The target is the probable transcription termination protein NusA from Halococcus morrhuae.

Target sequence: MRVTLSDTALRHIALFEDVTGASAVDCLVDDDRVCFLVATGEMSDAIGPDGTTVEQVEERLDKRVSLVENADTAELFVANALAPAVVHNVTISENASTVAYAEVDRADTGVAIGRDGETIETARRLAERQFDIDDIELA

Starting antibody Fv, with VH and VL each numbered sequentially: VH: EVQLVQSGAEVKKPGSSVKVSCKASGGTFSRYAIGWVRQAPGQGLEWMGGIIPILGRAHYAQKFQGRVTITADESTTTAYMELSGLTSDDTAVYYCARDYYGSGFDYWGQGTTVTVSS VL: EIVLTQSPDFQSVTPKEKVTITCRASQRIGSYLHWYQQKPDQPPKLLIKYASQSISGVPSRFSGSGSGTDFTLTINGLEAEDAGTYYCHQSYSLPWTFGPGTKVDIK

All structures and binding changes described here are computational predictions, not experimental observations.

Round 1 tries VH H59D + VL Y92F, and the result is just as poor a predicted binder as the start. The substitutions put a negative charge in CDR-H2 and remove a hydroxyl from CDR-L3. Neither design can be placed reliably on NusA, and the start remains the parent sequence.

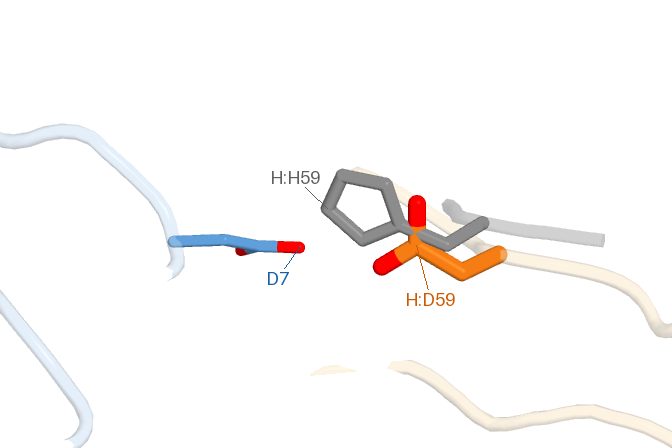
VH H59D is shown with target Asp7, with the old side chain in gray, the new one in orange and the target in blue. Dashes in these pictures mark polar contacts in a single prediction; the description keeps to bonds found in a majority of the models.

In round 2, VH H59D + VL L94H performs equally poorly in silico. Trading a hydrophobic CDR-L3 leucine for a polar histidine still leaves the binding mode unresolved. Despite the tie, this variant becomes the parent sequence, so VH Asp59 and VL His94 carry forward.

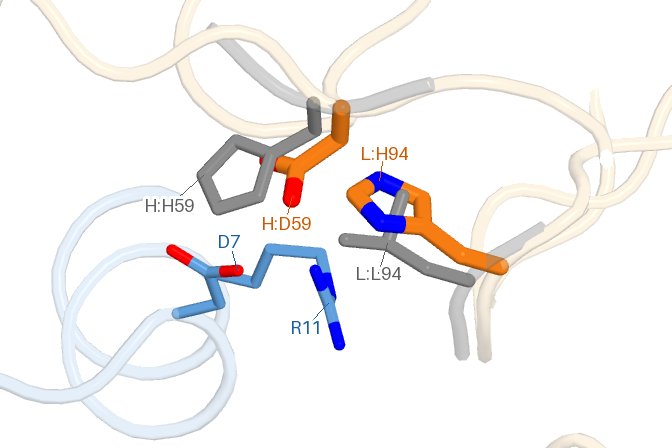
VH H59D + VL L94H appears with target Asp7 and Arg11.

Round 3, VH A33Y + VL H94L, is expected to bind just as poorly as the parent sequence. A large aromatic ring in CDR-H1, together with the restored leucine, yields no dependable interface, and neither is kept.

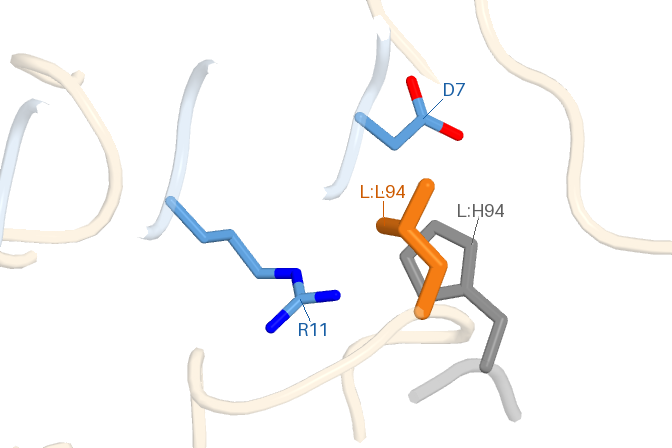
VL H94L is drawn with target Asp7 and Arg11.

Round 4 tests VH L55W + VL H94L, and predicted binding stays equally poor. Tryptophan offers more hydrophobic surface in CDR-H2, but the antibody still has no settled position on the target. The parent sequence stands.

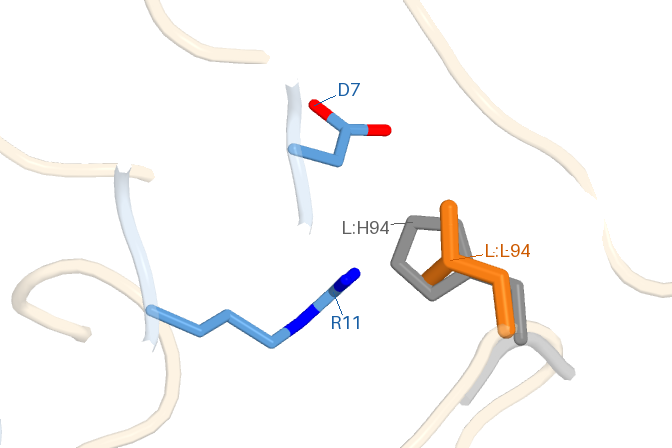
Target Asp7 and Arg11 accompany the VL H94L reversion.

With VL Q53Y + VL H94L, round 5 performs about the same in silico and is not adopted. An aromatic ring replaces an amide in CDR-L2, but both complexes are too uncertain to say what either side chain touches.

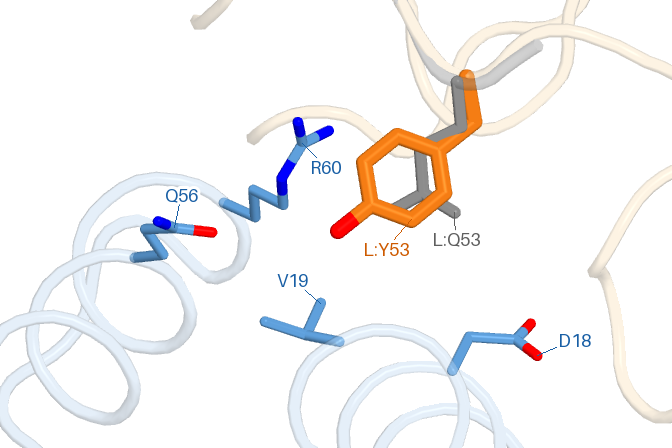
VL Q53Y is shown with target Asp18, Val19, Gln56 and Arg60.

Round 6 brings VH S103K + VL H94L, another equally poor predicted binder. Replacing a small serine in CDR-H3 with a long, positive lysine produces no trustworthy contacts, and the pair is dropped.

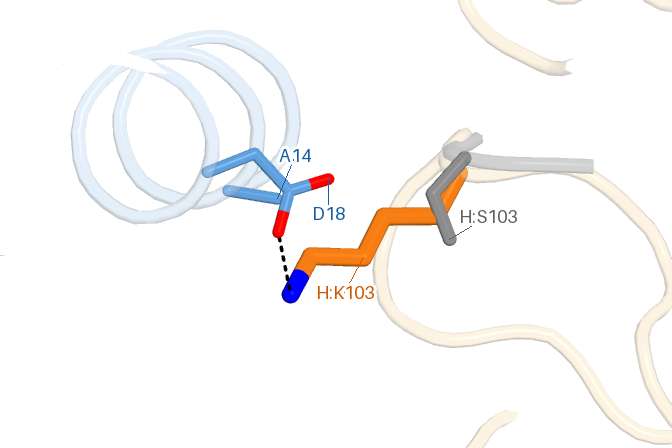
VH S103K appears with target Ala14 and Asp18.

In round 7, VH I52N + VL H94L outperforms the parent sequence in silico and replaces it. The antibody now has a defined position on NusA, yet neither VH Asn52 in CDR-H2 nor VL Leu94 makes a consistent target contact, so the contacts do not explain the gain. Because the leucine reversion has brought no improvement in other pairings, asparagine is the likelier contributor, though it is not tested alone.

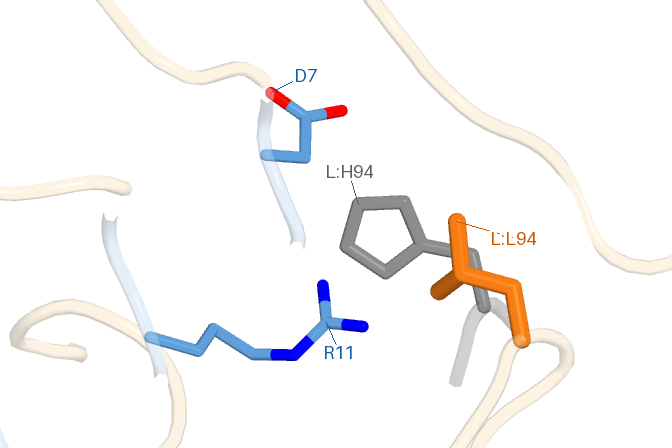
VL H94L is shown alongside target Asp7 and Arg11.

Round 8, VH D59Y + VL S52D, leaves predicted binding about the same. VH Tyr59 rests against target Asp7, removing a close approach between negative charges, and VL Asp52 forms a salt bridge with target Arg60, which the serine only grazes. Elsewhere, VH Ile54 meets target Leu10 and VL Tyr50 gains a backbone hydrogen bond with target Arg60. However, VH Arg57 loses its salt bridge to target Asp7, which may offset these gains. Neither substitution is kept.

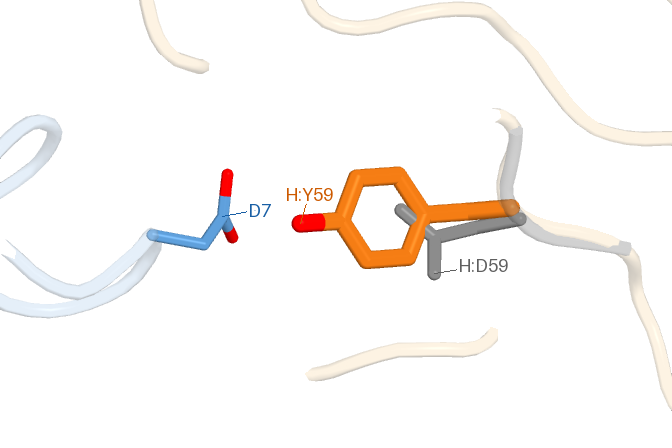
VH D59Y is drawn with target Asp7.

VH G50H + VH N52I, in round 9, gives a poorer predicted binder and is discarded. Neither of the replaced CDR-H2 residues holds a steady contact, but changing them makes the whole binding mode uncertain. The added bulk of histidine or the loss of asparagine could be responsible.

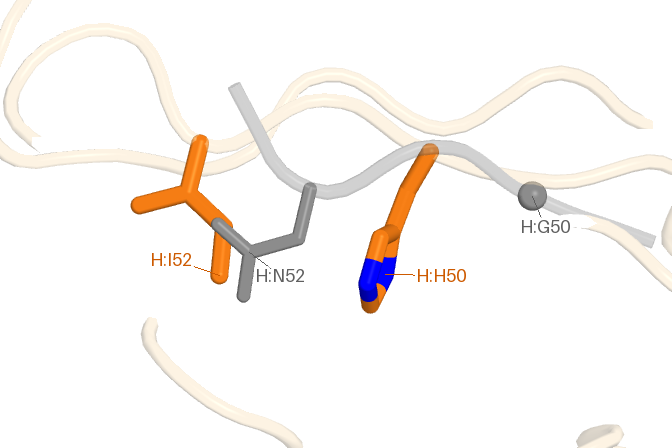
VH G50H + VH N52I is shown with no target residue near enough to draw.

Round 10 combines VH N52I + VH F105M and underperforms in silico, leaving the parent sequence in place. VH Phe105 in CDR-H3 has no lasting target contact to lose, yet the complex again becomes ill defined. The shared return to isoleucine hints that VH Asn52 helps indirectly in this background.

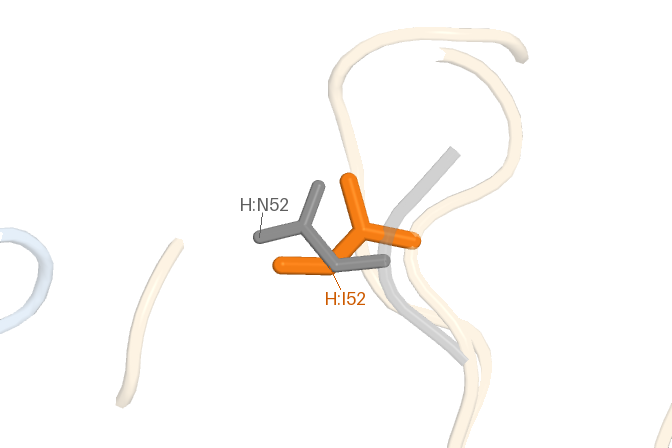
VH N52I is shown with the old binder overlaid on the new pose and no target residue close enough to draw.

Round 11, VH N52I + VH L55Y, is also expected to be a weaker binder and is set aside. Neither VH Asn52 nor VH Leu55 consistently touches NusA, and the variant cannot be placed reliably. An effect on the shape of CDR-H2 is plausible, but the contacts cannot confirm it.

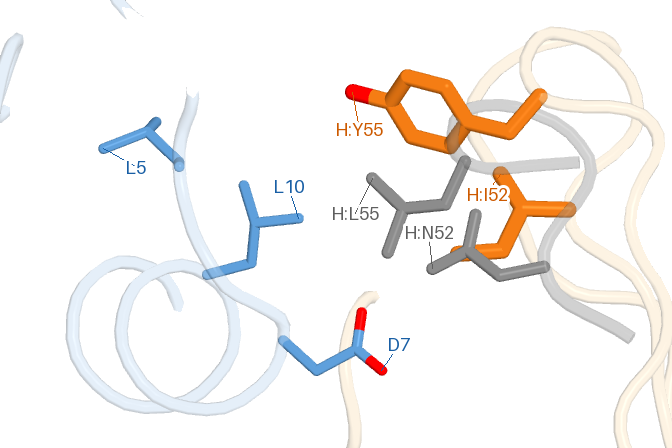
VH N52I + VH L55Y appears with target Leu5, Asp7 and Leu10.

Round 12 makes the single substitution VL Q53K, giving a far better predicted binder. The CDR-L2 glutamine lies against target Arg60. Lysine keeps that contact and also reaches target Asp18, packing against it and forming a salt bridge, a charge pairing that probably drives the gain. Other contacts follow: VL Tyr32 leans on target Arg11 and hydrogen bonds to the backbone of target His12, while VL Tyr50 gains a backbone hydrogen bond with target Arg60. VL Lys53 joins the parent sequence.

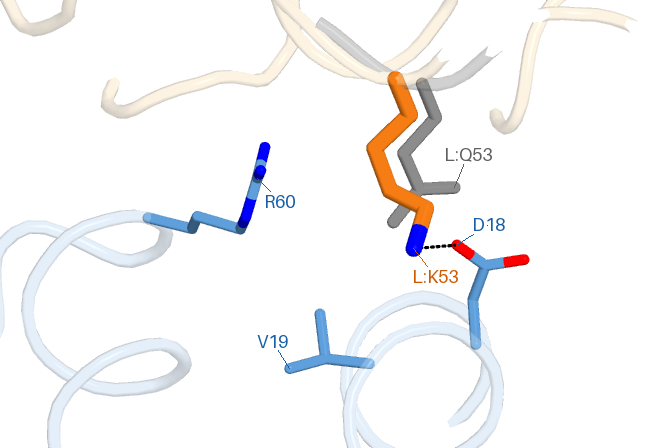
VL Q53K is shown with target Asp18, Val19 and Arg60.

In round 13, VH N52I + VL S52D + VL K53Q underperforms by a wide margin in silico and is rejected. In the parent sequence, VH Asn52 brushes target Asp7, VL Ser52 hydrogen bonds to target Arg60, and VL Lys53 pairs with target Asp18. The variant has no reliable interface at all. Giving up the lysine and asparagine together is a likely cause, though the effects cannot be separated.

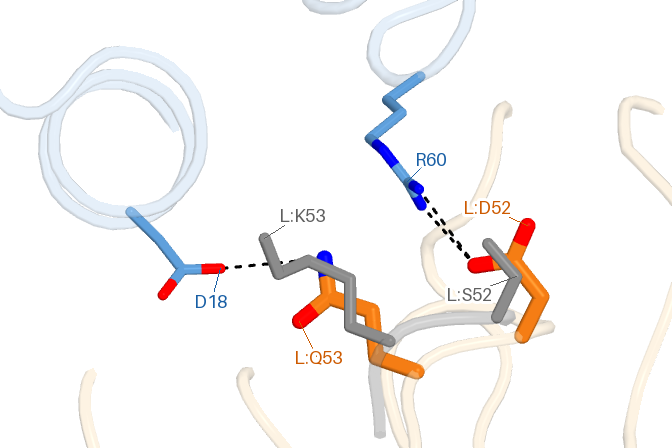
VL S52D + VL K53Q is drawn with target Asp18 and Arg60.

Round 14 introduces VH G27Y + VH G50Y + VL W96Y and is expected to be a stronger binder. In CDR-L3, VL Tyr96 packs against target Arg11, which the tryptophan hardly reaches. VH Tyr50 makes light contact with target Asp7 where glycine has none, and VH position 27 stays out of steady contact. VH Asn52 gains a hydrogen bond to target Asp7, while VH Tyr101 loses its packing with target Ala14 and VL Tyr32 its bond to the target His12 backbone. A closer fit around target Asp7 and Arg11 may outweigh those losses. All three substitutions carry forward.

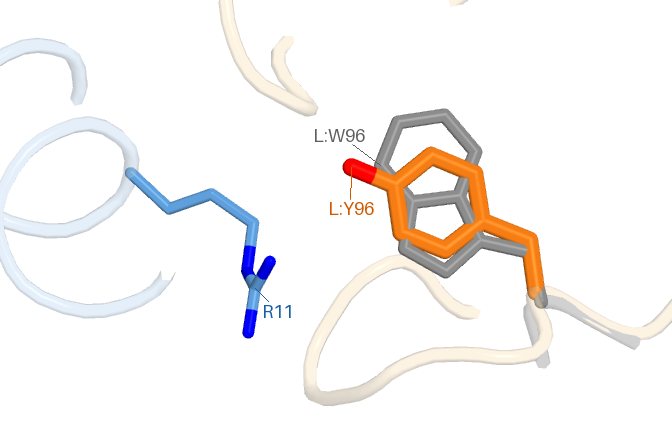
VL W96Y appears with target Arg11.

Round 15, VL S52D + VL S93D + VL L94T, yields a better predicted binder and a new parent sequence. VL Asp52 turns serine's hydrogen bond with target Arg60 into a salt bridge, and VL Asp93 does the same for a glancing contact with target Arg11. VL Thr94 still skims that arginine but lacks leucine's faint contact with target Asp7. VL Lys53 packs against target Asp18, although it also sits near the like charge of target Arg60. Matching carboxylates to arginines plausibly explains the gain, but no one substitution can take the credit.

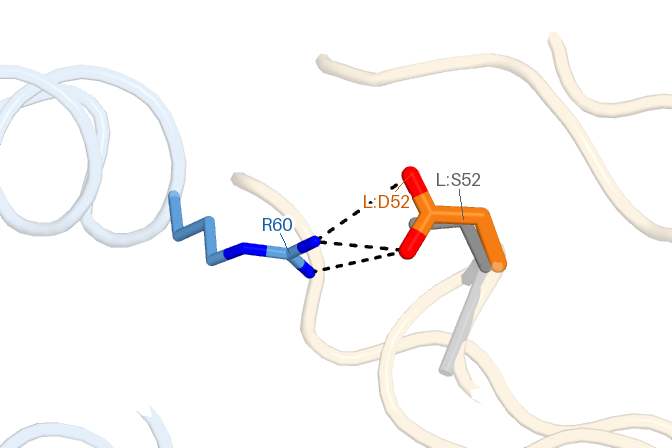
VL S52D is shown with target Arg60.

VH Y101D + VH G102R + VL Y96Q, in round 16, is expected to be a much weaker binder and is not kept. Beforehand, VH Tyr101 lies against target Leu10, VL Tyr96 lies against target Arg11, and VH Gly102 just reaches the same arginine. Afterward, no dependable binding mode remains. Removing both rings probably costs packing, and the new CDR-H3 arginine may crowd or repel the target's own.

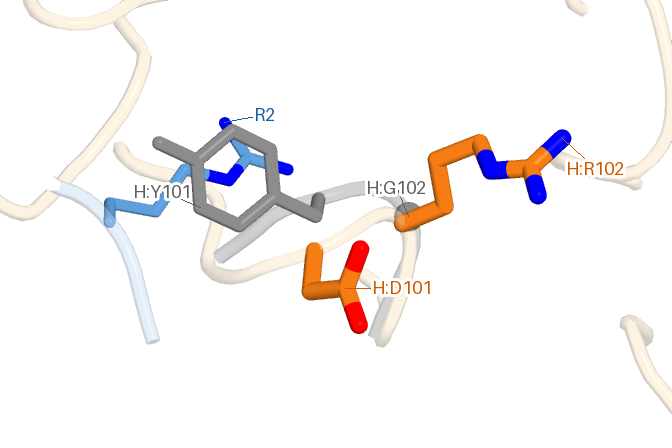
VH Y101D + VH G102R is drawn with target Arg2, with the old binder overlaid on the new pose.

Round 17 tries the reversions VH Y27G + VH N52I + VL K53Q, which outperform the parent sequence in silico and are kept. VH position 27 still makes no steady contact. VH Ile52 lightly touches target Asp7 and Leu10, where asparagine grazes only the leucine, and VH Arg57 gains a hydrogen bond to the backbone of target Leu5. VL Gln53 trades lysine's salt bridge and packing with target Asp18 for a hydrogen bond, removing a positive charge near target Arg60. Two of these reversions feature in the large predicted loss of round 13, so the contacts added since may have made the asparagine and lysine dispensable.

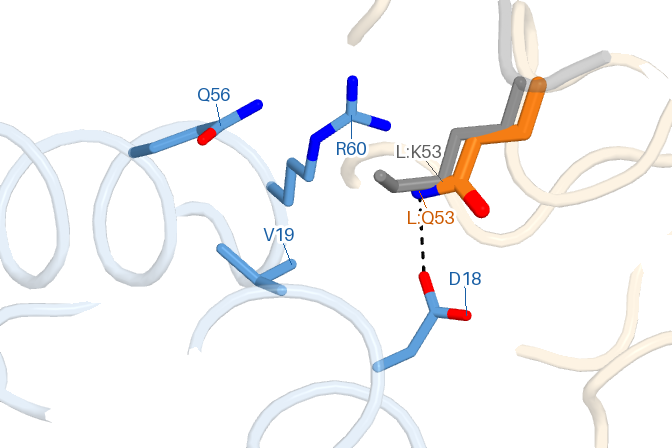
VL K53Q appears with target Asp18, Val19, Gln56 and Arg60.

The round 17 design is the best overall and a far better predicted binder than the start, with a confidently modelled interface. Its net substitutions are VH G50Y + VH H59D + VL S52D + VL S93D + VL L94T + VL W96Y.

Final sequence: VH: EVQLVQSGAEVKKPGSSVKVSCKASGGTFSRYAIGWVRQAPGQGLEWMGYIIPILGRADYAQKFQGRVTITADESTTTAYMELSGLTSDDTAVYYCARDYYGSGFDYWGQGTTVTVSS VL: EIVLTQSPDFQSVTPKEKVTITCRASQRIGSYLHWYQQKPDQPPKLLIKYADQSISGVPSRFSGSGSGTDFTLTINGLEAEDAGTYYCHQSYDTPYTFGPGTKVDIK

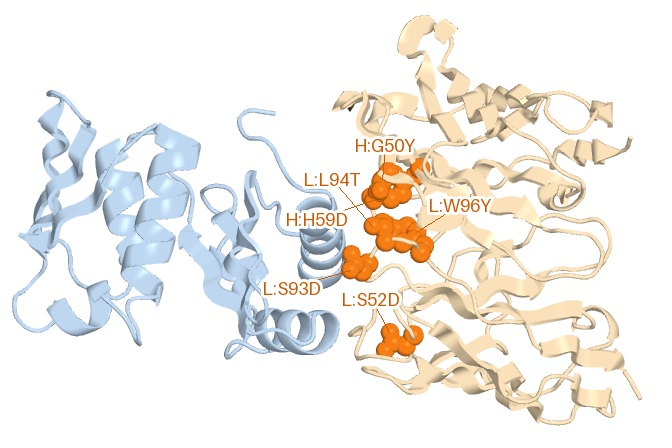
The final complex shows the target in pale blue and the binder in pale orange, with side chains that differ from the start as orange spheres.

The predictions favor a binder that meets NusA's charged helical surface with complementary charges and tyrosine rings. Target Arg11 is a focal point, taking a salt bridge from VL Asp93, packing from VL Tyr32, VL Tyr96 and VH Tyr101, and a hydrogen bond from VH Tyr50. Target Arg60 likewise suits an acid, VL Asp52. The target's acids pair with basic side chains: Asp7 with VH Arg57, Asp18 with VL Lys49, and Asp62 with VL Arg28. Tyrosines also cover the hydrophobic patches, with VH Tyr101 on target Leu10, VH Tyr100 on target Ala14, and VL Tyr32 and Tyr50 on target Leu15.

Some preferences depend on context. VL Lys53, and probably VH Asn52, help predicted binding while the interface is less developed, whereas the best design carries glutamine and isoleucine there. The predictions argue against giving up those early supports before other contacts are in place, and against replacing the tyrosines around target Leu10 and Arg11 with acidic or amide side chains while adding a positive charge beside them.